Tuning a minibinder against a bacterial phosphohydrolase

The target is a bacterial phosphohydrolase, or possibly one domain of it, and the binder is a helical miniprotein of 66 residues.

Target sequence: MHSTRPEDCWVQTYTGRKFYPLAPRVEDIHIEDIAHALSNLCRYGGHSRSFYSVAQHSVYVACEAPPQHALWGLLHDAAEAYVMDLPRPLKKAVAGYADAEARVMDAVCERFGMDPAMPEAVHRVDMAVMADEMATVMHPVHPDVHLPEPLGIAIQPMPAPAAKDKFMRVYRQITEGRAR

Starting binder: MDDDLERIFLKLLIFDDPDDEEYAEFVRYFVRSRYSWEEIKKMSNAELREFLKKEFDEFLKRRRRR

Folding the sequences together gives this model.
Amino acid sequence: MHSTRPEDCWVQTYTGRKFYPLAPRVEDIHIEDIAHALSNLCRYGGHSRSFYSVAQHSVYVACEAPPQHALWGLLHDAAEAYVMDLPRPLKKAVAGYADAEARVMDAVCERFGMDPAMPEAVHRVDMAVMADEMATVMHPVHPDVHLPEPLGIAIQPMPAPAAKDKFMRVYRQITEGRAR
Amino acid sequence: MDDDLERIFLKLLIFDDPDDEEYAEFVRYFVRSRYSWEEIKKMSNAELREFLKKEFDEFLKRRRRR
Repeated sequence: MHSTRPEDCWVQTYTGRKFYPLAPRVEDIHIEDIAHALSNLCRYGGHSRSFYSVAQHSVYVACEAPPQHALWGLLHDAAEAYVMDLPRPLKKAVAGYADAEARVMDAVCERFGMDPAMPEAVHRVDMAVMADEMATVMHPVHPDVHLPEPLGIAIQPMPAPAAKDKFMRVYRQITEGRAR
Repeated sequence: MDDDLERIFLKLLIFDDPDDEEYAEFVRYFVRSRYSWEEIKKMSNAELREFLKKEFDEFLKRRRRR
């Protein structure tokens, strides 16, 4: 589709709202949209041997991170709910994509009260969860792939509705438990 | 809820798929228990997962036998 007016640069989210990927507004970001979208998005571009969602991955990162960073762990891939993910070589080659993704993630961080700088502990856990995932849901790891020590999580891939429910339960545990 | 309790409750959500009622009952049971919090704080994530799995399974066995 050719270039359109700014008022036409939106996509409809799961909850029926407008979202502007090139100019995200904080008030348009909702946890229900994130949970739904991430639960229907495949990790590894769909190359896992069975369905394995970004939402299920996010649950593991949240639950393995230090508790003070659990929300960051849960939402570290939240921008993918709005702009999806590209293979890293392609992401580096497509002009403007990294900037758009960063602006969406900045809006997510503002919406949920998170520092936009990813905590190192979240990064370390994310990489370690990937090691557990690749041992479980992928064809045997290519010899050129180097992964950190896995955490030992017994991963059982779950369908999208279950992953969404688990994601929301973790979110409520983090946010409602602190409010009491 | 302090960070030690939060760590425990988040770990429970990883490995089991309990219904909301069973989860809520275990949380109430665990909060009332007199576990050694200093020992729990020192556990690695792997040790804590194993400890919590055992405790939750025993809790469910007792609950279902009633």

The site on the target spans two helical stretches, Val59 to Glu64 and Lys166 to Arg178, with loops around Pro67 and Ile153 alongside. The binder lays its first helix across this surface and reaches in with its fourth. All structures and changes in binding described here come from computer prediction, and none has been measured at the bench.

Variant 1 makes p.Lys11Asp in the starting binder. Lys11, on the first helix, forms a salt bridge with target Glu64 and a hydrogen bond to the backbone of Cys63. The variant is expected to be a weaker binder and is dropped. It cannot be placed reliably on the target, probably because aspartate supplies neither interaction and brings a negative charge near Glu64.

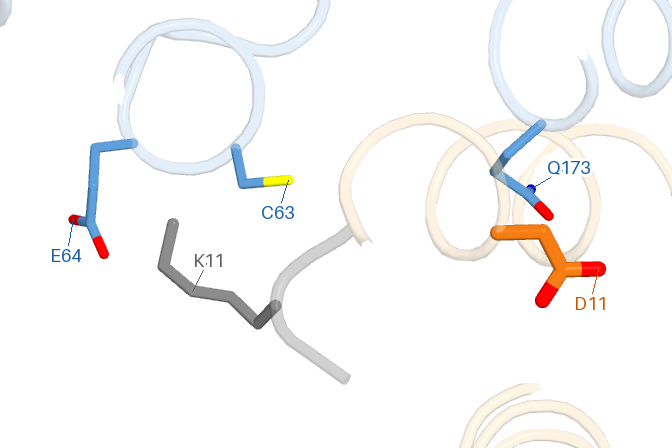
Position 11 with p.Lys11Asp overlaid on the earlier pose near target Cys63, Glu64 and Gln173, with the old side chain gray, the new one orange and the target blue. The close-ups each come from a single predicted structure, whose polar contacts are dashed; a bond that most other predictions lack is treated as absent in the text.

Variant 2 tries p.Phe9Trp, where the phenylalanine rests against target Gln173. A stronger binder is expected, and this becomes the best design so far. Trp9 keeps Gln173 and also reaches Arg169, although binder Leu10 loses touch with Gln173. The broader ring likely covers more of these long side chains.

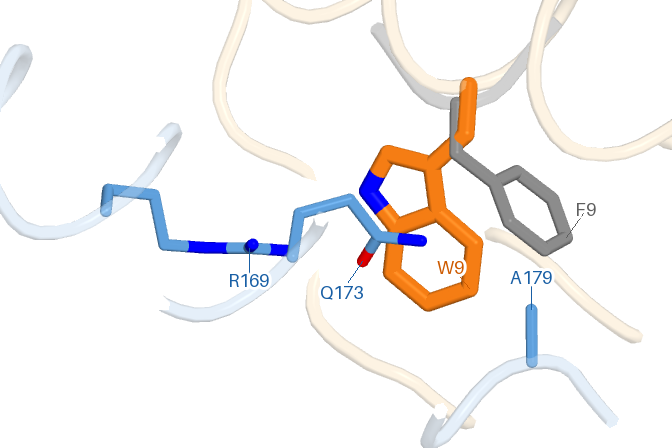
The p.Phe9Trp site beside target Arg169, Gln173 and Ala179.

Variant 3 combines p.Met1Leu, p.Glu6Arg and p.Ile14Val. Met1 grazes target Arg180, Glu6 lies against Pro67 and hydrogen-bonds to Gln173, and Ile14 nestles among Tyr60, Cys63 and Glu64. This one is expected to be a much weaker binder and is discarded. No dependable pose emerges, and the blame cannot be divided among three simultaneous mutations.

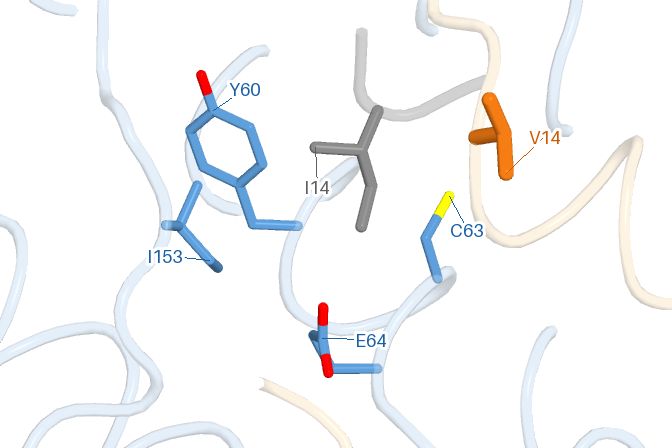
An overlay of p.Ile14Val on the earlier pose, with target Tyr60, Cys63, Glu64 and Ile153.

Variant 4 is p.Asp3Glu, at a residue that only brushes target Pro67. Predicted binding is about the same, so Asp3 stays. The longer glutamate also skims Gln68, while binder Arg49 loses contact with Ile153. Such light touches at the rim probably count for little.

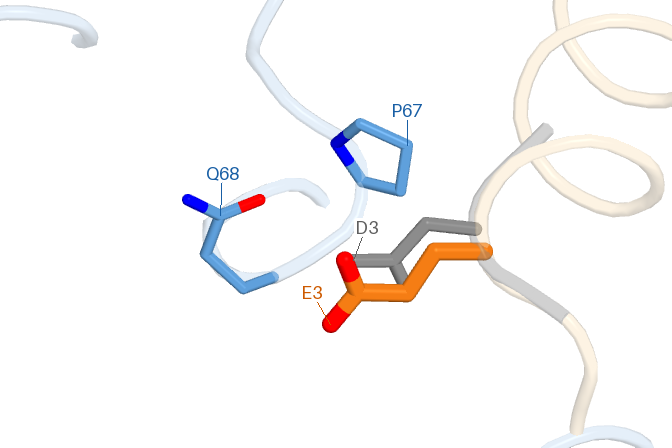
The p.Asp3Glu site next to target Pro67 and Gln68.

Variant 5 takes p.Met1Leu alone, replacing the residue that grazes target Arg180. It is expected to be neither a stronger nor a weaker binder, and is not kept. Leu1 finds no lasting partner, which suggests that this mutation alone was not the trouble in variant 3.

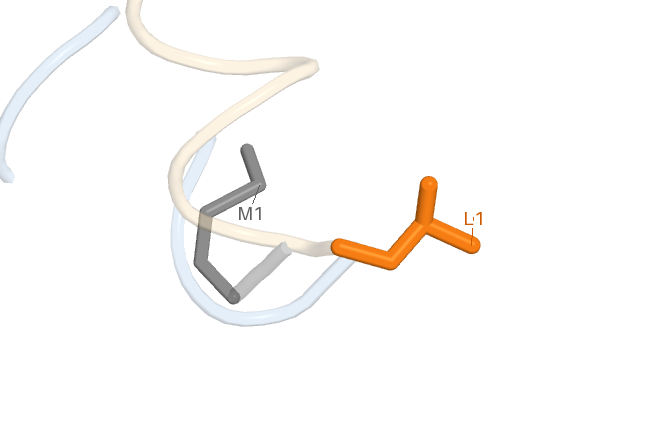
The p.Met1Leu site, with the old binder overlaid on the new pose and no target residue near enough to draw.

Variant 6 introduces p.Ile14Tyr where isoleucine meets target Tyr60, Cys63 and Glu64. The expectation is a much weaker binder, so it is set aside. Tyr14 keeps those neighbors and even hydrogen-bonds to Glu64, but the salt bridge from binder Lys11 to Glu64 disappears, and contacts around target Lys166 and Arg169 are reshuffled. The ring may be too bulky to let the helix sit as before.

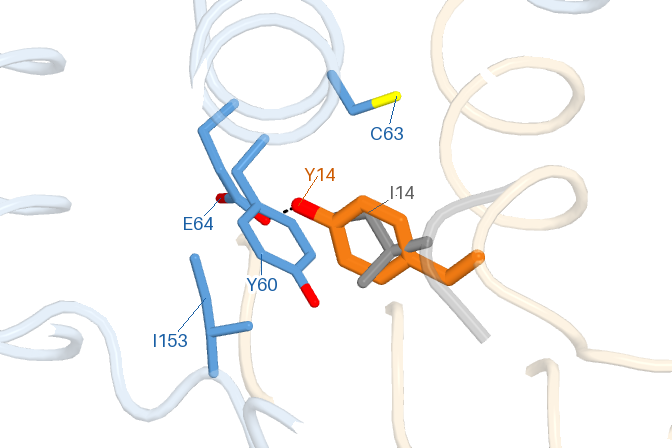
The p.Ile14Tyr site among target Tyr60, Cys63, Glu64 and Ile153.

Variant 7 moves to the fourth helix with p.Asn45Gln. Asn45 hydrogen-bonds to both the side chain and the backbone of target Glu64. This variant is expected to be a far weaker binder and is left behind. Its placement is uncertain. Glutamine offers the same amide one carbon farther out, so the hydrogen bonds plausibly depend on exact reach.

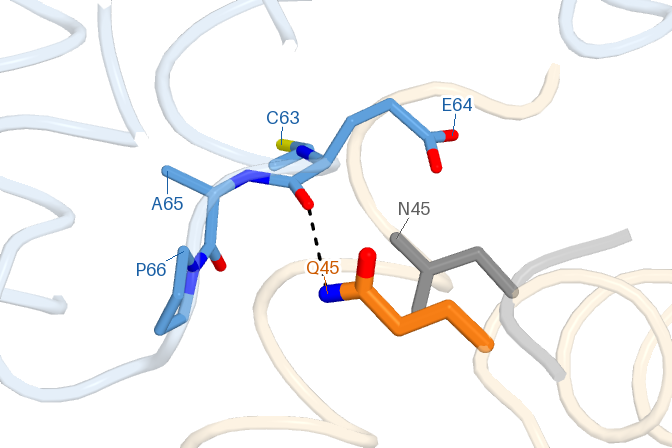
The p.Asn45Gln site beside target Cys63, Glu64, Ala65 and Pro66.

Variant 8 brings together p.Asp3Pro, p.Lys11Arg and p.Arg28Leu. Asp3 and Arg28 lightly touch target Pro67 and Ala179, respectively, while Lys11 holds Cys63 and Glu64. A much weaker binder is expected, and none of the three is kept. Without a trustworthy pose, the cause stays open.

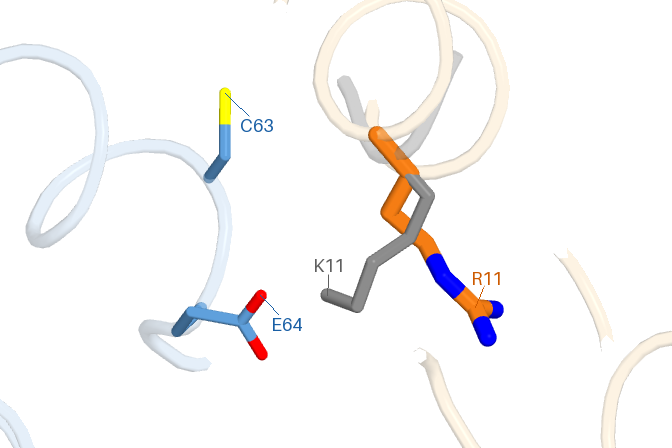
The p.Lys11Arg site in variant 8, with target Cys63 and Glu64.

Variant 9 pairs p.Lys11Arg with p.Arg28Phe and p.Ala46Leu. Lys11 and Arg28 start with the same partners as before, and Ala46 just reaches target Leu151. It too is expected to be a much weaker binder and is dropped. Again no clear pose forms. Arg11 is the shared suspect, since its broad tip may not fit where lysine's compact amine does, but both variants also make position 28 hydrophobic.

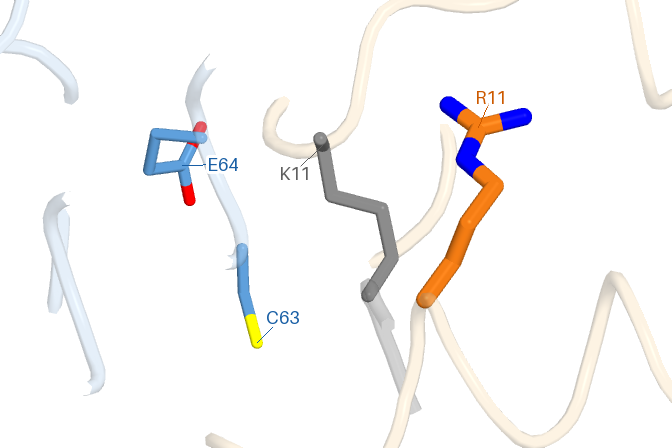
The p.Lys11Arg site in variant 9, with target Cys63 and Glu64.

Variant 10 carries p.Glu6Lys, p.Leu13Phe and p.Ala46Gln. Glu6 contacts target Pro67 and Gln173, and Ala46 skims Leu151. Leu13 lies against Arg169, Val170 and Gln173, its backbone hydrogen-bonded to Lys166. The combination is expected to be a weaker binder and goes no further. Phe13 and Gln46 keep the old contacts, but Lys6 gives up Gln173. Binder Trp9 loses Arg169 and Arg49 loses Ile153, while Leu10 gains Ile174. Crowding by Phe13 is one possible cause, though it is not tested alone.

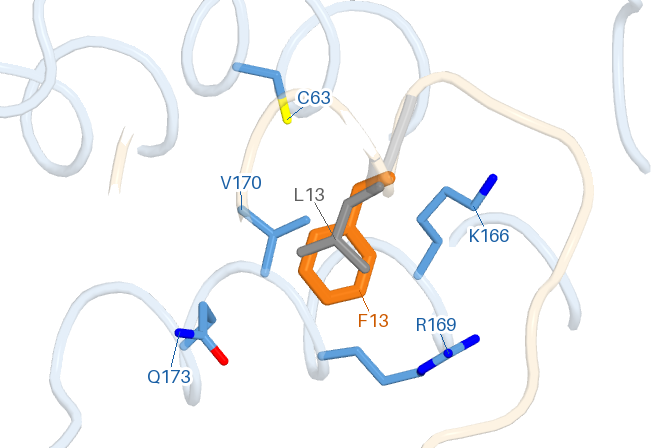
The p.Leu13Phe site with target Lys166, Arg169, Val170 and Gln173.

Variant 11 is p.Lys53Gln, at a fourth-helix residue with no consistent target contact. It is expected to be a much weaker binder, so Lys53 stays. The variant has no reliable pose, and the contacts do not explain why.

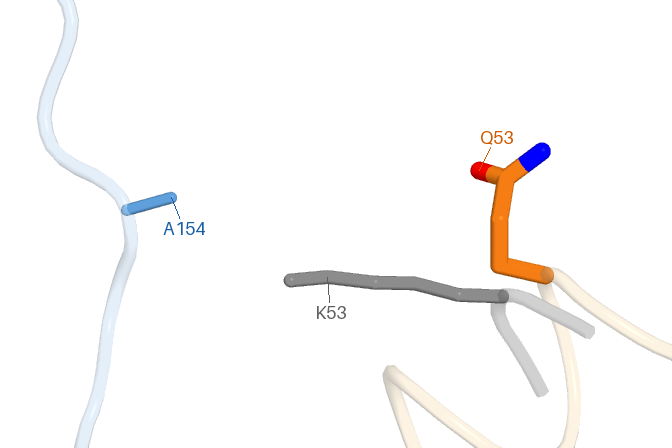
An overlay of p.Lys53Gln on the earlier pose, near target Ala154.

Variant 12 combines p.Ile14Val, p.Tyr23Leu and p.Arg28Asp. Ile14 sits among target Tyr60, Cys63 and Glu64, Tyr23 has no regular partner, and Arg28 grazes Ala179. The result is expected to be a stronger binder, and all three mutations enter the best design so far.

Val14 now meets Val59, Tyr60 and Cys63, and its backbone hydrogen-bonds to Lys166. Leu23 brushes Arg169, and Asp28 stays clear of the target. Binder Leu10 gains Gln173 and Ile174, and Phe15 gains Tyr60, while Trp9 and Asp17 lose Arg169 and Asp16 loses Lys166. A smaller residue at 14 may let the helix settle closer. Yet valine was also in variant 3, so any benefit seems to depend on the accompanying mutations.

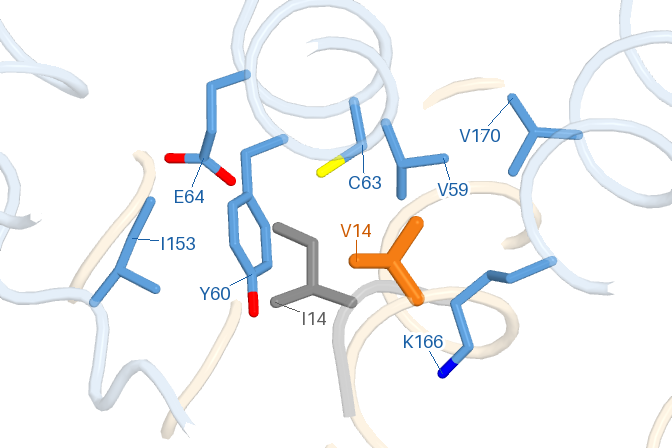
The p.Ile14Val site with target Val59, Tyr60, Cys63, Glu64 and Lys166.

Variant 13 makes p.Glu6Lys, p.Arg7Ser and p.Arg49Leu. Glu6 touches target Pro67 and hydrogen-bonds to Gln173, and Arg7 skims Pro67. Arg49 forms a salt bridge with Glu64, hydrogen-bonds to the backbone of Leu151 and Gly152, and leans on Ile153. Expected binding is essentially unchanged, and the mutations are not adopted. Lys6 retains only Pro67, Ser7 brushes Cys63 and Pro67, and Leu49 retains only Ile153. Binder Asn45 shifts some of its contacts from Glu64 to Leu151, which may offset the losses.

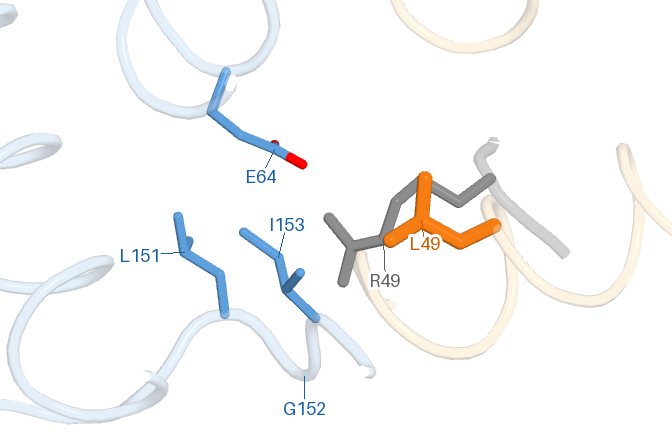
The p.Arg49Leu site with target Glu64, Leu151, Gly152 and Ile153.

Variant 14 tries p.Asp3Met, p.Trp9His and p.Arg49Val. Asp3 rests on target Pro67 and Trp9 on Gln173, while Arg49 links Glu64 to the loop from Leu151 to Ile153. Here a weaker binder is expected, and the best design so far stands. Met3 adds Gln68, His9 keeps Gln173, and Val49 loses its hold on the target. Valine may be too short to reach Ile153 as leucine did, though the smaller ring at 9 could also contribute.

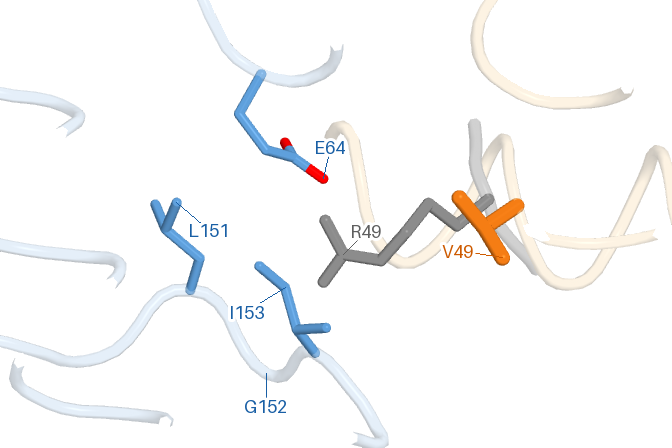
The p.Arg49Val site with target Glu64, Leu151, Gly152 and Ile153.

Variant 15 consists of p.Asp3Asn, p.Glu6Leu and p.Leu13Ile. Asp3 and Glu6 both meet target Pro67, with Glu6 hydrogen-bonded to Gln173. Leu13 contacts Lys166, Arg169, Val170 and Gln173. This variant is expected to be a stronger binder, and all three mutations are kept. Asn3 adds Gln68, Leu6 lies against Pro67, Gln173 and Ile174, and Ile13 keeps every partner but Val170. Trading a hydrogen bond for nonpolar contact at 6 is a plausible source of the gain, though no variant isolates it.

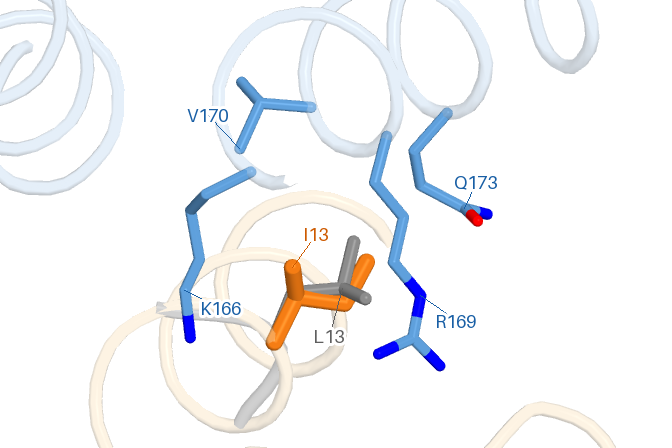
The p.Leu13Ile site with target Lys166, Arg169, Val170 and Gln173.

Variant 15 is the best design overall. It carries p.Asp3Asn, p.Glu6Leu, p.Phe9Trp, p.Leu13Ile, p.Ile14Val, p.Tyr23Leu and p.Arg28Asp. Its interface is predicted with confidence, and it is expected to be a much stronger binder than the starting design.

Final binder: MDNDLLRIWLKLIVFDDPDDEELAEFVDYFVRSRYSWEEIKKMSNAELREFLKKEFDEFLKRRRRR

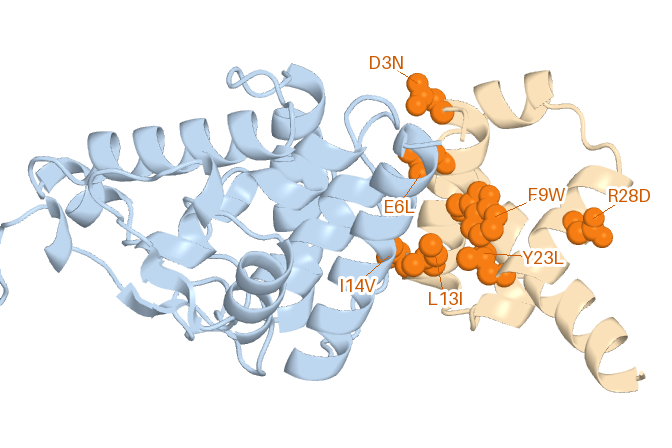
The whole final complex, with the target pale blue, the binder pale orange and the side chains that differ from the start as orange spheres.

For this target, the predictions favor a first helix with a largely nonpolar face. Aliphatic side chains at binder positions 6, 10, 13 and 14 cover the target from Val59 to Pro67 and from Arg169 to Ile174. Trp9 lies over Gln173, and Phe15 meets Tyr60, Cys63 and Ile153. Of these, only the tryptophan is shown to help on its own.

Around that face, the predictions favor precise polar partners. Binder Lys11 and Asn45 hold target Glu64 and the nearby backbone. Position 49 suits arginine, which also pairs with Glu64, although leucine is tolerated in one combination. Binder Asp17 and Asp20 complement target Lys166 and Arg169, but are never varied.

The predictions argue against aspartate at 11, tyrosine at 14, glutamine at 45 and, for unclear reasons, glutamine at 53. Arginine at 11, phenylalanine at 13 and valine at 49 also call for caution, though each is seen only alongside other mutations.